# Refining a minibinder against a HEPN domain-containing protein

The target is a HEPN domain-containing protein.

Target sequence: MDSMVELYTERAKNEILAAQSLKRLSEEIRFKEDFQLSGDVTFYSSVISHSYYAIFYAAKAILLTKGIRTYAPEVHRKTIEEFEKNFVDTGILDVKLLEIYNKMVVRADELLEIFRNEKGKRGKFTYRTIPLANKEPAEDSLKNAMFFVSNIVKVIEKE

Starting binder sequence: MSMEKLRLLFFLLLGPSMYDRMTEEEIEAIQGMTEAELLRFGIEFVRDPEGREVFERMLDEVEQ

Predicted structure:
Amino acid sequence: MDSMVELYTERAKNEILAAQSLKRLSEEIRFKEDFQLSGDVTFYSSVISHSYYAIFYAAKAILLTKGIRTYAPEVHRKTIEEFEKNFVDTGILDVKLLEIYNKMVVRADELLEIFRNEKGKRGKFTYRTIPLANKEPAEDSLKNAMFFVSNIVKVIEKE
Amino acid sequence: MSMEKLRLLFFLLLGPSMYDRMTEEEIEAIQGMTEAELLRFGIEFVRDPEGREVFERMLDEVEQ
Repeated sequence: MDSMVELYTERAKNEILAAQSLKRLSEEIRFKEDFQLSGDVTFYSSVISHSYYAIFYAAKAILLTKGIRTYAPEVHRKTIEEFEKNFVDTGILDVKLLEIYNKMVVRADELLEIFRNEKGKRGKFTYRTIPLANKEPAEDSLKNAMFFVSNIVKVIEKE
Repeated sequence: MSMEKLRLLFFLLLGPSMYDRMTEEEIEAIQGMTEAELLRFGIEFVRDPEGREVFERMLDEVEQ
């Protein structure tokens, strides 16, 4: 296995762990007490962000198994397009994974402005905060990311 | 909060931005930051609004 495939796979798994950790910090009083956080603090925007990036890095990993790399500019758009073209349109992966990826792209772009920032036409937005997010979209994002990454890793490991 | 927990929280909140904007050397440099340095860095780079507010409150306490 290419060491870079393993790196992207590890990044995807680490994004899942980060999302899970932040969700627990948002919901479990014991973890909030351990980190000396107030009871009303939540990190659901970060849960969604990490969930999307888990999917993104898993997609980069499986693309690299076919020697396909994606680069800036517009790396996020290029990655889902190559994923669809090389793995879904070809029948290697179930179309459900593309449906999940598309949903997560839309959700991430609404929250993070990932695709707008890639184009950069309005000048540099210095580190503006992202909107607050709700628990239910964050739970859905994490569930979708876990499903997606698990399936991608299984396909990579069969090779 | 211990420096270990502060670094963990920072890493969790910075994660997605880390791969887009920072070198591995810069990420490793986080281990050497003082509490105030890390809090100021987090306020500048963390996009999660509640996470940034947490760092702002902590920095105010450190600088009292």

Nothing here is measured experimentally: all structures and binding effects are computational predictions.

## The contact faces of helices 1 and 4

The first candidate changes the starting binder from L to Y at position 12 and from R to Q at position 52, and computed binding goes down sharply. In the starting design, L12 on helix 1 nestles against the target's A18, S21 and L22, while its backbone hydrogen-bonds to target H50. Binder R52, on helix 4, bonds to the backbone of target Y127 and rests on T129. The candidate cannot be placed reliably on the target. Tyrosine may be too bulky for the leucine's site, or glutamine too short to replace arginine, but the two effects cannot be separated. The starting design remains the incumbent, meaning the best design so far.

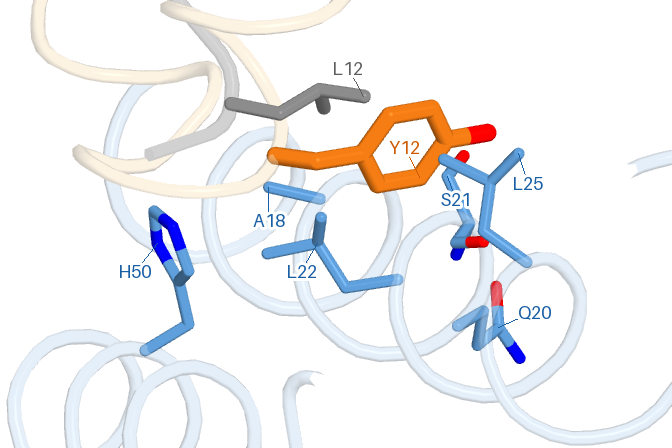
L to Y at position 12, overlaid on the earlier pose, with the old side chain in gray, the new one in orange and target residues including A18, S21, L22 and H50 in blue. The close-ups each come from a single predicted structure, whose polar contacts are dashed; a bond that most other predictions lack is treated as absent in the text.

The next candidate carries L to I at position 8, which is computed to be strongly favorable. Both side chains reach from helix 1 to the ring of target F35, a natural partner for a hydrocarbon. The new contacts appear elsewhere: binder D20 gains a salt bridge with target R11 and a hydrogen bond to Y57. Isoleucine branches closer to the backbone and may subtly alter how the helix sits, although the local contact alone does not explain so large a gain. This candidate becomes the incumbent, and I8 is carried forward.

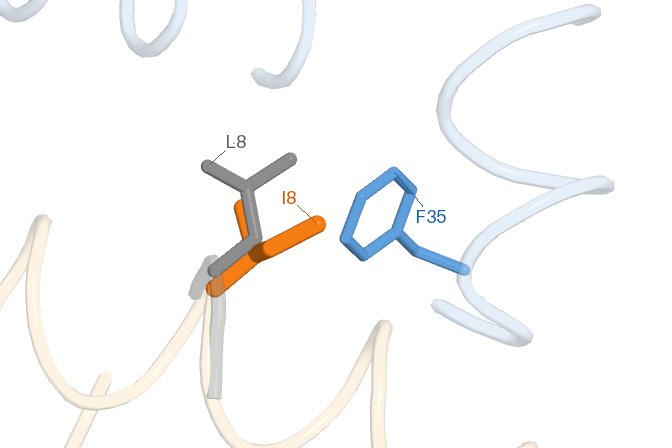
L to I at position 8, beside target F35.

## The loop leading into helix 4

With R to D at position 47, the modelled interaction gets much weaker. In the incumbent, this loop arginine hydrogen-bonds to the backbone of target R128 and lies against I130, with which it also shares a backbone-to-backbone bond. No dependable pose emerges with aspartate. The mutation shortens the side chain and reverses its charge, so it plausibly removes an anchor that the loop needs in this arrangement. The incumbent keeps R47.

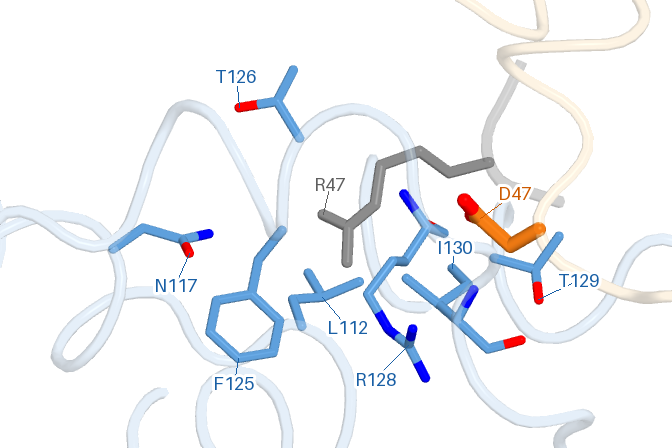
R to D at position 47, overlaid on the earlier pose near target R128, T129 and I130.

Changing E to A at position 50 is predicted to be roughly neutral. The glutamate, near the start of helix 4, hydrogen-bonds to the side chain and backbone of target T42 and also touches L132. With alanine the binder shifts, and the small methyl group meets target F43 and Y127. Binder P49 picks up target F115 and E118, and binder V54 reaches F43, while binder D48 loses its contacts with F43 and the S46 backbone. The new packing appears to offset the lost hydrogen bonds, and the incumbent stands.

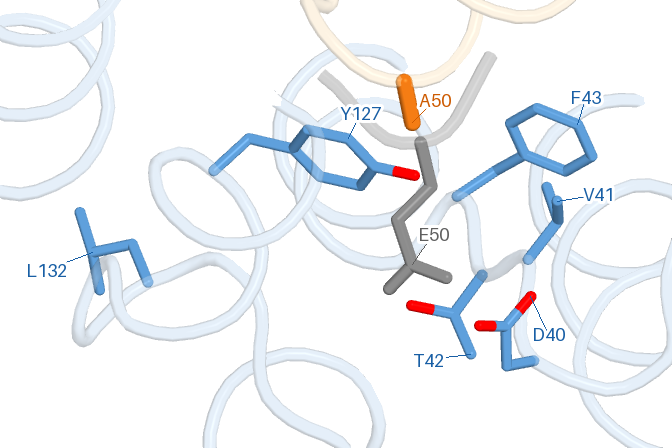
E to A at position 50, with target T42, F43, Y127 and L132.

## The N terminus and the length of helix 4

One candidate combines M to V at position 1, F to Y at position 11 and E to P at position 35, and the predicted effect is strongly negative. Binder M1 normally lies on target F35 and bonds through its backbone to Q36, whereas the binder's F11 and E35 have no lasting contact with the target. The candidate has no trustworthy docked position. Proline could disturb helix 3, since it lacks the backbone NH that helices use for hydrogen bonding, but no single mutation can be blamed. None is kept.

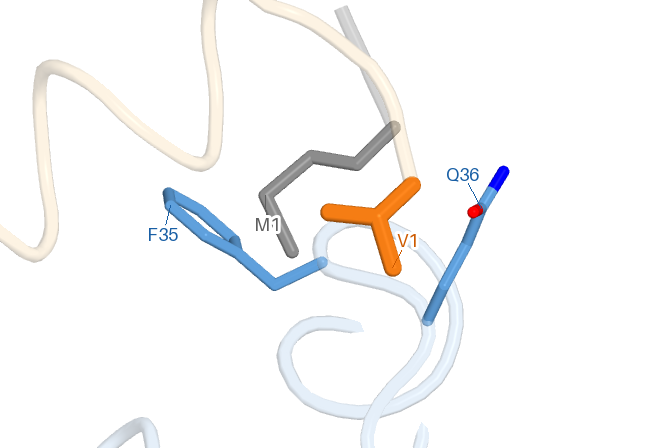
M to V at position 1, overlaid on the earlier pose beside target F35 and Q36.

On its own, M to V at position 1 is computed to be highly unfavorable. Valine still touches target F35, keeps the backbone bond to Q36 and even adds packing there, but the binder as a whole moves. Its P16 trades target Y53 for N14, its S17 gains E15 and Y57, and its D48 and V54 lose F43 and L37, respectively. The cost may come from this repositioning, which shows why it pays to look beyond the mutated residue. M1 stays.

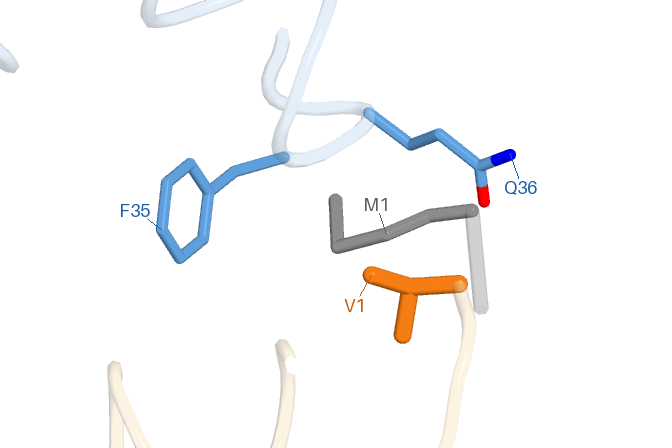
M to V at position 1, with target F35 and Q36.

Computed binding goes down with M to Y at position 58. This helix 4 methionine only grazes target F35, Q36 and L37, and tyrosine brushes Q36 alone. A flexible chain may follow this edge of the site better than a rigid ring, though such faint contacts offer little explanation. The mutation is dropped.

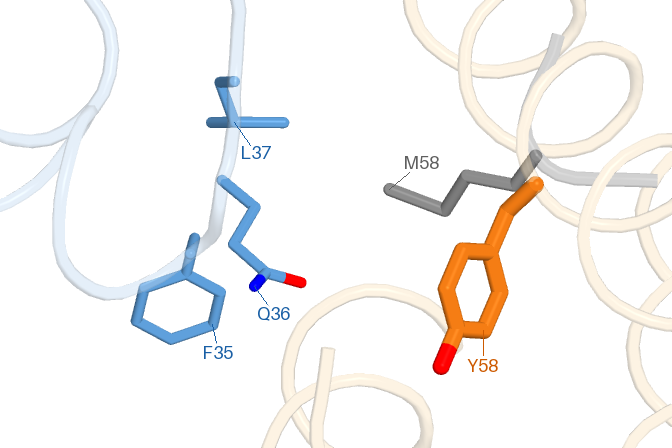
M to Y at position 58, near target F35, Q36 and L37.

G to S at position 51 is predicted to be severely deleterious. The glycine sits in helix 4, just within reach of target F43, and the serine candidate yields no convincing complex. Serine is small, but glycine has no side chain at all, so one reasonable inference is that there is no room here for extra atoms. G51 is retained.

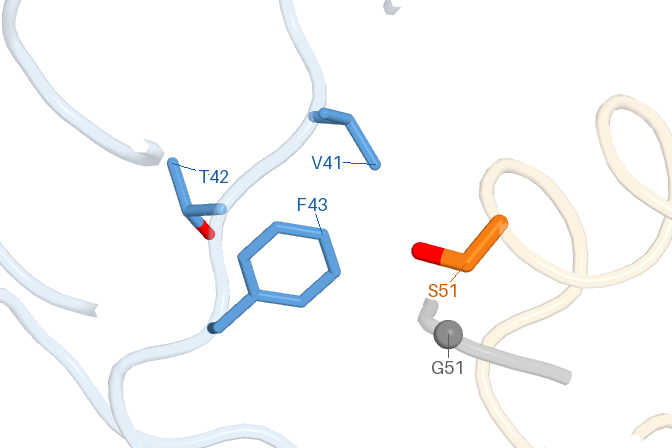
G to S at position 51, overlaid on the earlier pose beside target V41, T42 and F43.

When M to V at position 1, S to G at position 17 and M to Y at position 58 come together, the modelled interaction gets far weaker. In the incumbent, M1 and, more loosely, M58 meet the patch around target F35, while the loop residue S17 skims target Y53. The new pose is too uncertain to read. Since the mutations at positions 1 and 58 are each unfavorable alone on this incumbent, the result says little about glycine at 17. The candidate is set aside.

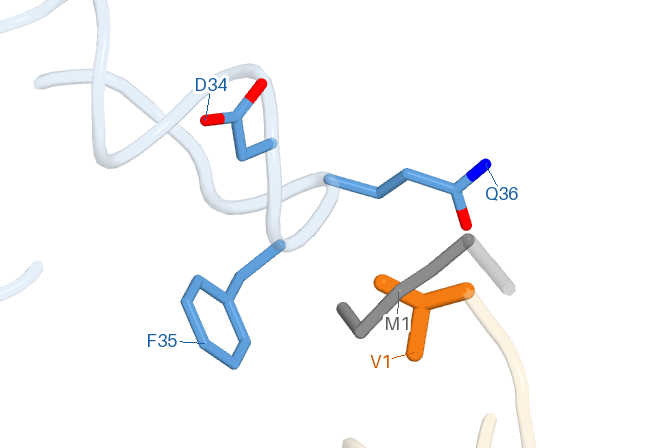
M to V at position 1, near target D34, F35 and Q36.

## The periphery of the interface

For E to S at position 4 with E to D at position 26, the predicted effect is large and negative. These positions, in helices 1 and 2, make no persistent target contact before or after. Nevertheless the pose changes: binder E50 gives up its packing on target T42 and its bond to that backbone, and gains a bond to S45. Binder D48 and P49 add contacts with target S46 and F115, respectively. Serine and aspartate both favor helices less than glutamate does, so an indirect effect on the fold is possible. Both glutamates stay.

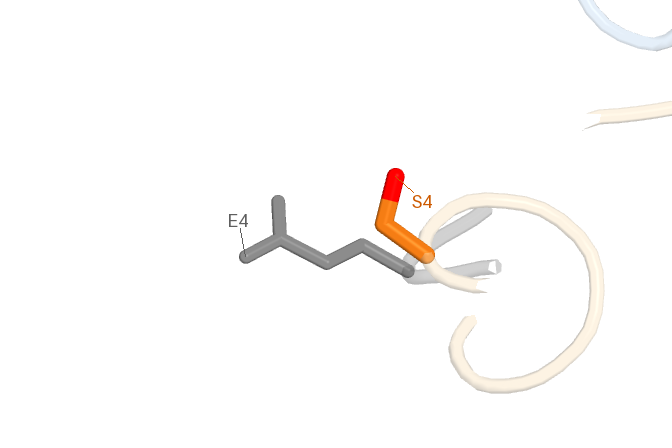
E to S at position 4, with no target residue close enough to draw.

With E to F at position 44, computed binding falls steeply. The helix 3 glutamate makes only glancing contact with target Y127, and the phenylalanine candidate finds no well-defined placement. The contacts do not reveal why, but a nearby target tyrosine evidently does not guarantee a useful site for another ring. The incumbent is unchanged.

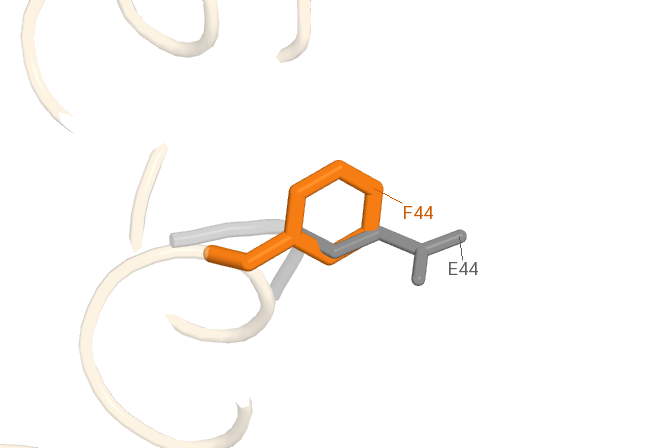
E to F at position 44, overlaid on the earlier pose, with no target residue close enough to draw.

## Helix 1, the N terminus and the start of helix 4

Combining M to V at position 1, L to M at position 6 and R to D at position 47 is computed to be very unfavorable. Binder L6, in helix 1, has no regular target partner, but M1 holds target F35 and Q36, and R47 holds target R128 and I130. No reliable complex is obtained. The mutations at positions 1 and 47 are each costly alone on this incumbent, so the effect of methionine at 6 remains unknown. The candidate is discarded.

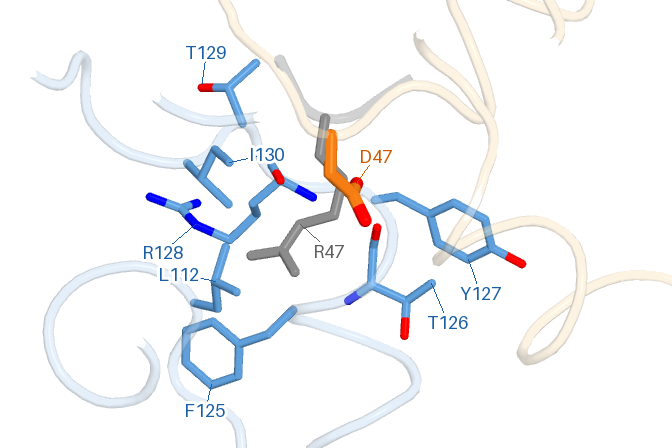
R to D at position 47, overlaid on the earlier pose near target L112, R128 and I130.

Combining L to I at position 14, R to D at position 47 and E to A at position 50 is predicted to be beneficial. Position 14, in helix 1, makes no sustained target contact with either side chain. As the binder shifts, position 47 leaves target R128 and I130 for F115, and position 50 leaves target T42 and L132 for F43 and Y127. Binder M1 adds packing on target Q36, binder Y19 meets R11, and the backbone of binder E44 bonds to K119. In exchange, binder K5 and L9 lose their packing on target D34 and F43, and binder D20 loses its salt bridge to R11.

Alone, D47 is strongly unfavorable in the predictions and A50 is neutral. Perhaps alanine permits an arrangement in which the arginine anchor is dispensable, but I14 is not tested separately and may contribute too. The credit belongs to the combination, and all three mutations join I8 in the new incumbent.

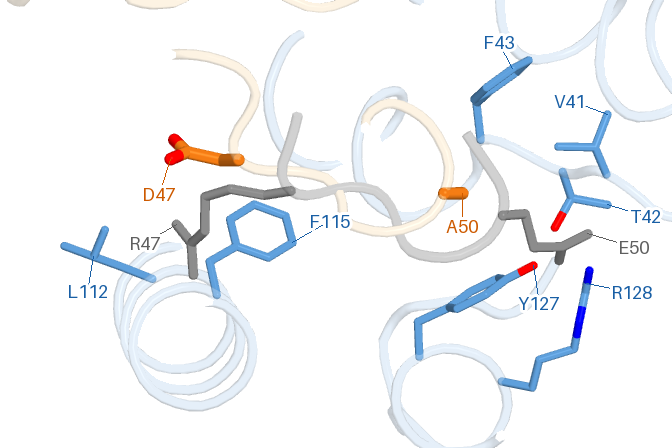
E to A at position 50 and R to D at position 47, with target T42, F43, F115 and Y127.

On this incumbent, M to V at position 1 leaves computed binding about the same. Valine reproduces methionine's contacts with target F35 and Q36, including the backbone bond, and binder K5 gains packing and a hydrogen bond with target D34. Earlier, this mutation comes with a shifted pose and a heavy penalty, so its effect seems to depend on the rest of the binder. With no clear gain, M1 remains.

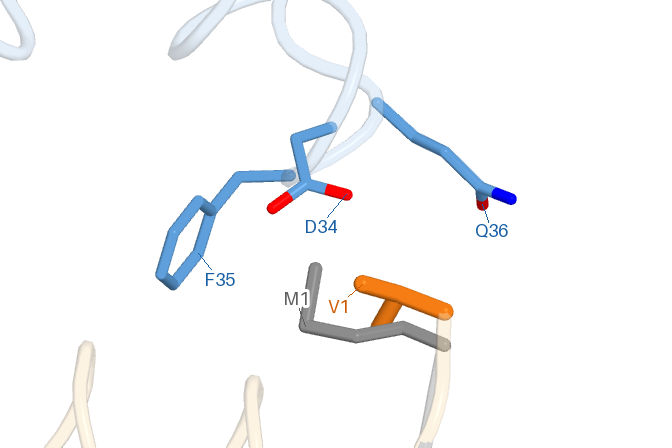
M to V at position 1, alongside target D34, F35 and Q36.

P to V at position 49 makes the modelled interaction much weaker. At the start of helix 4, proline fits against target F115, E118 and Y127, whereas valine reaches only I130. Binder D47 also loses target F115, and binder E44 loses its bond to K119. New hydrogen bonds from binder K5 and D20 to target D34 and Y53 apparently do not compensate. Proline probably serves twice here, offering a compact surface to the aromatic rings and restraining the backbone where the helix begins. It is kept.

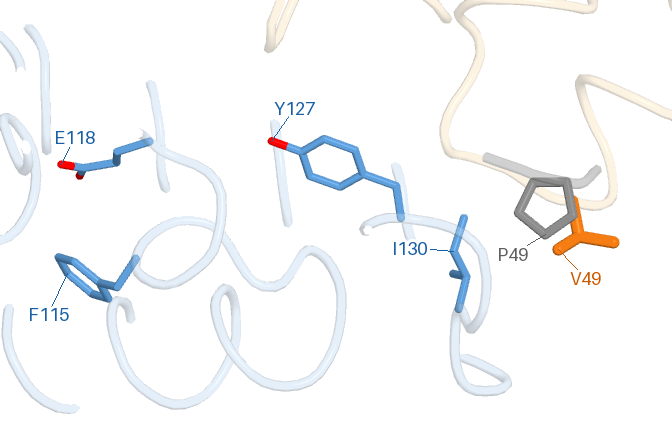
P to V at position 49, with target F115, E118, Y127 and I130.

## The loop after helix 1 and the flank of helix 4

The predicted effect of D to M at position 20 with R to L at position 52 is negative. Binder D20 lightly touches target Y53 and H76, while methionine finds no stable partner. Binder R52 now lies near the similarly charged target K119, and leucine removes that repulsion while resting on F115 and K119. Binder I43 gains a backbone bond to K119, and binder D47 gains target L112 and a salt bridge to R116. However, binder M1, P49 and V54 lose packing on target Q36, E118 and F43, respectively. Those losses, or the removal of the acid at 20, may outweigh the gains. Neither mutation is adopted.

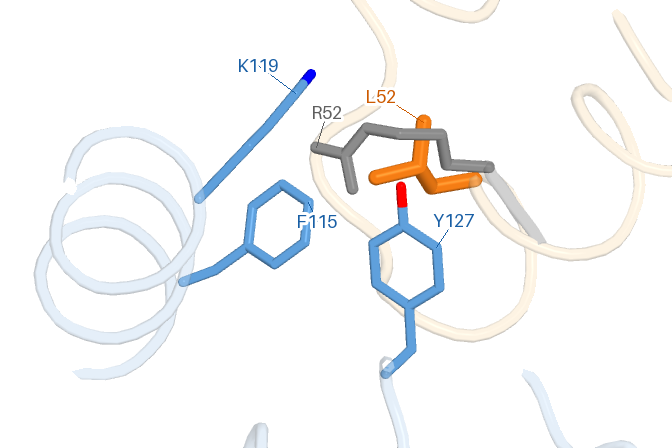
R to L at position 52, with target F115, K119 and Y127.

With S to G at position 17 and D to E at position 20, computed binding goes up. Where serine only skims target Y53, glycine makes a backbone hydrogen bond to target E15. Where aspartate brushes target Y53 and H76, glutamate lies against F56 and Y57 and hydrogen-bonds to Y57. Glycine's flexibility may help the loop turn toward the target, while glutamate's extra methylene plausibly supplies both reach and packing surface. Their separate contributions are unknown, and both are carried forward.

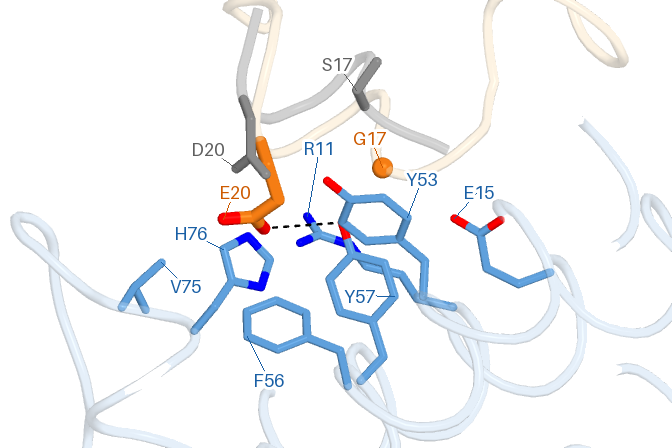
D to E at position 20 and S to G at position 17, with target E15, Y53, F56 and Y57.

## The interface as a whole

That candidate is the best design overall, with a confidently modelled interface and predicted binding far above that of the start. It carries L to I at positions 8 and 14, S to G at position 17, D to E at position 20, R to D at position 47 and E to A at position 50.

Final binder sequence: MSMEKLRILFFLLIGPGMYERMTEEEIEAIQGMTEAELLRFGIEFVDDPAGREVFERMLDEVEQ

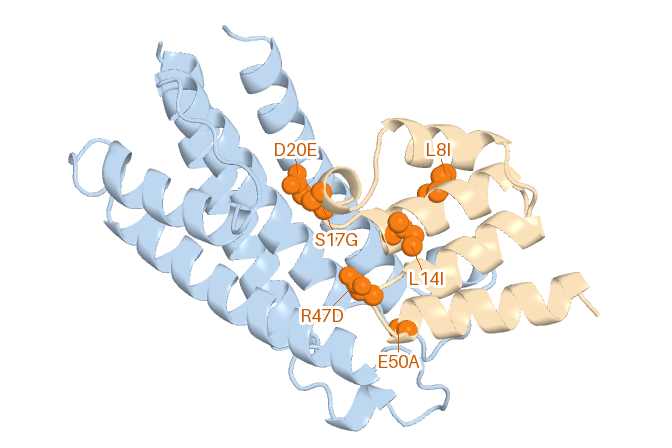
The whole final complex, with the target in pale blue, the binder in pale orange and the side chains that differ from the start as orange spheres.

The predictions favor a hydrophobic face along helix 1 and the N terminus. Binder M1, I8 and L9 gather around target F35, with binder K5 forming a salt bridge to neighboring D34. Binder L12 and L13 cover target A18, S21, L22 and F43. In the following loop, binder P16 rests on target S49, H50 and Y53, and the favored pairing is glycine at 17, bonding to target E15, with a long acidic side chain at 20, reaching target F56 and Y57.

Around the start of helix 4, the predictions favor compact residues against the target's aromatic F43, F115 and Y127: proline at 49 and alanine at 50, followed by glycine at 51. Binder V54 extends the packing to target L37. Polar contacts border this patch, with binder D48, E53, E56 and R57 meeting target S46, Y127, R122 and S38, respectively.

The predictions argue against valine at 49, serine at 51 and the aromatic replacements tried at 44 and 58. Evidence from combined mutations also suggests caution with a bulky ring at 12 and with poor helix formers, even away from the target. Valine at 1 is neutral at best, and aspartate at 47 is favored only in the company of I14 and A50, so those three are best kept together.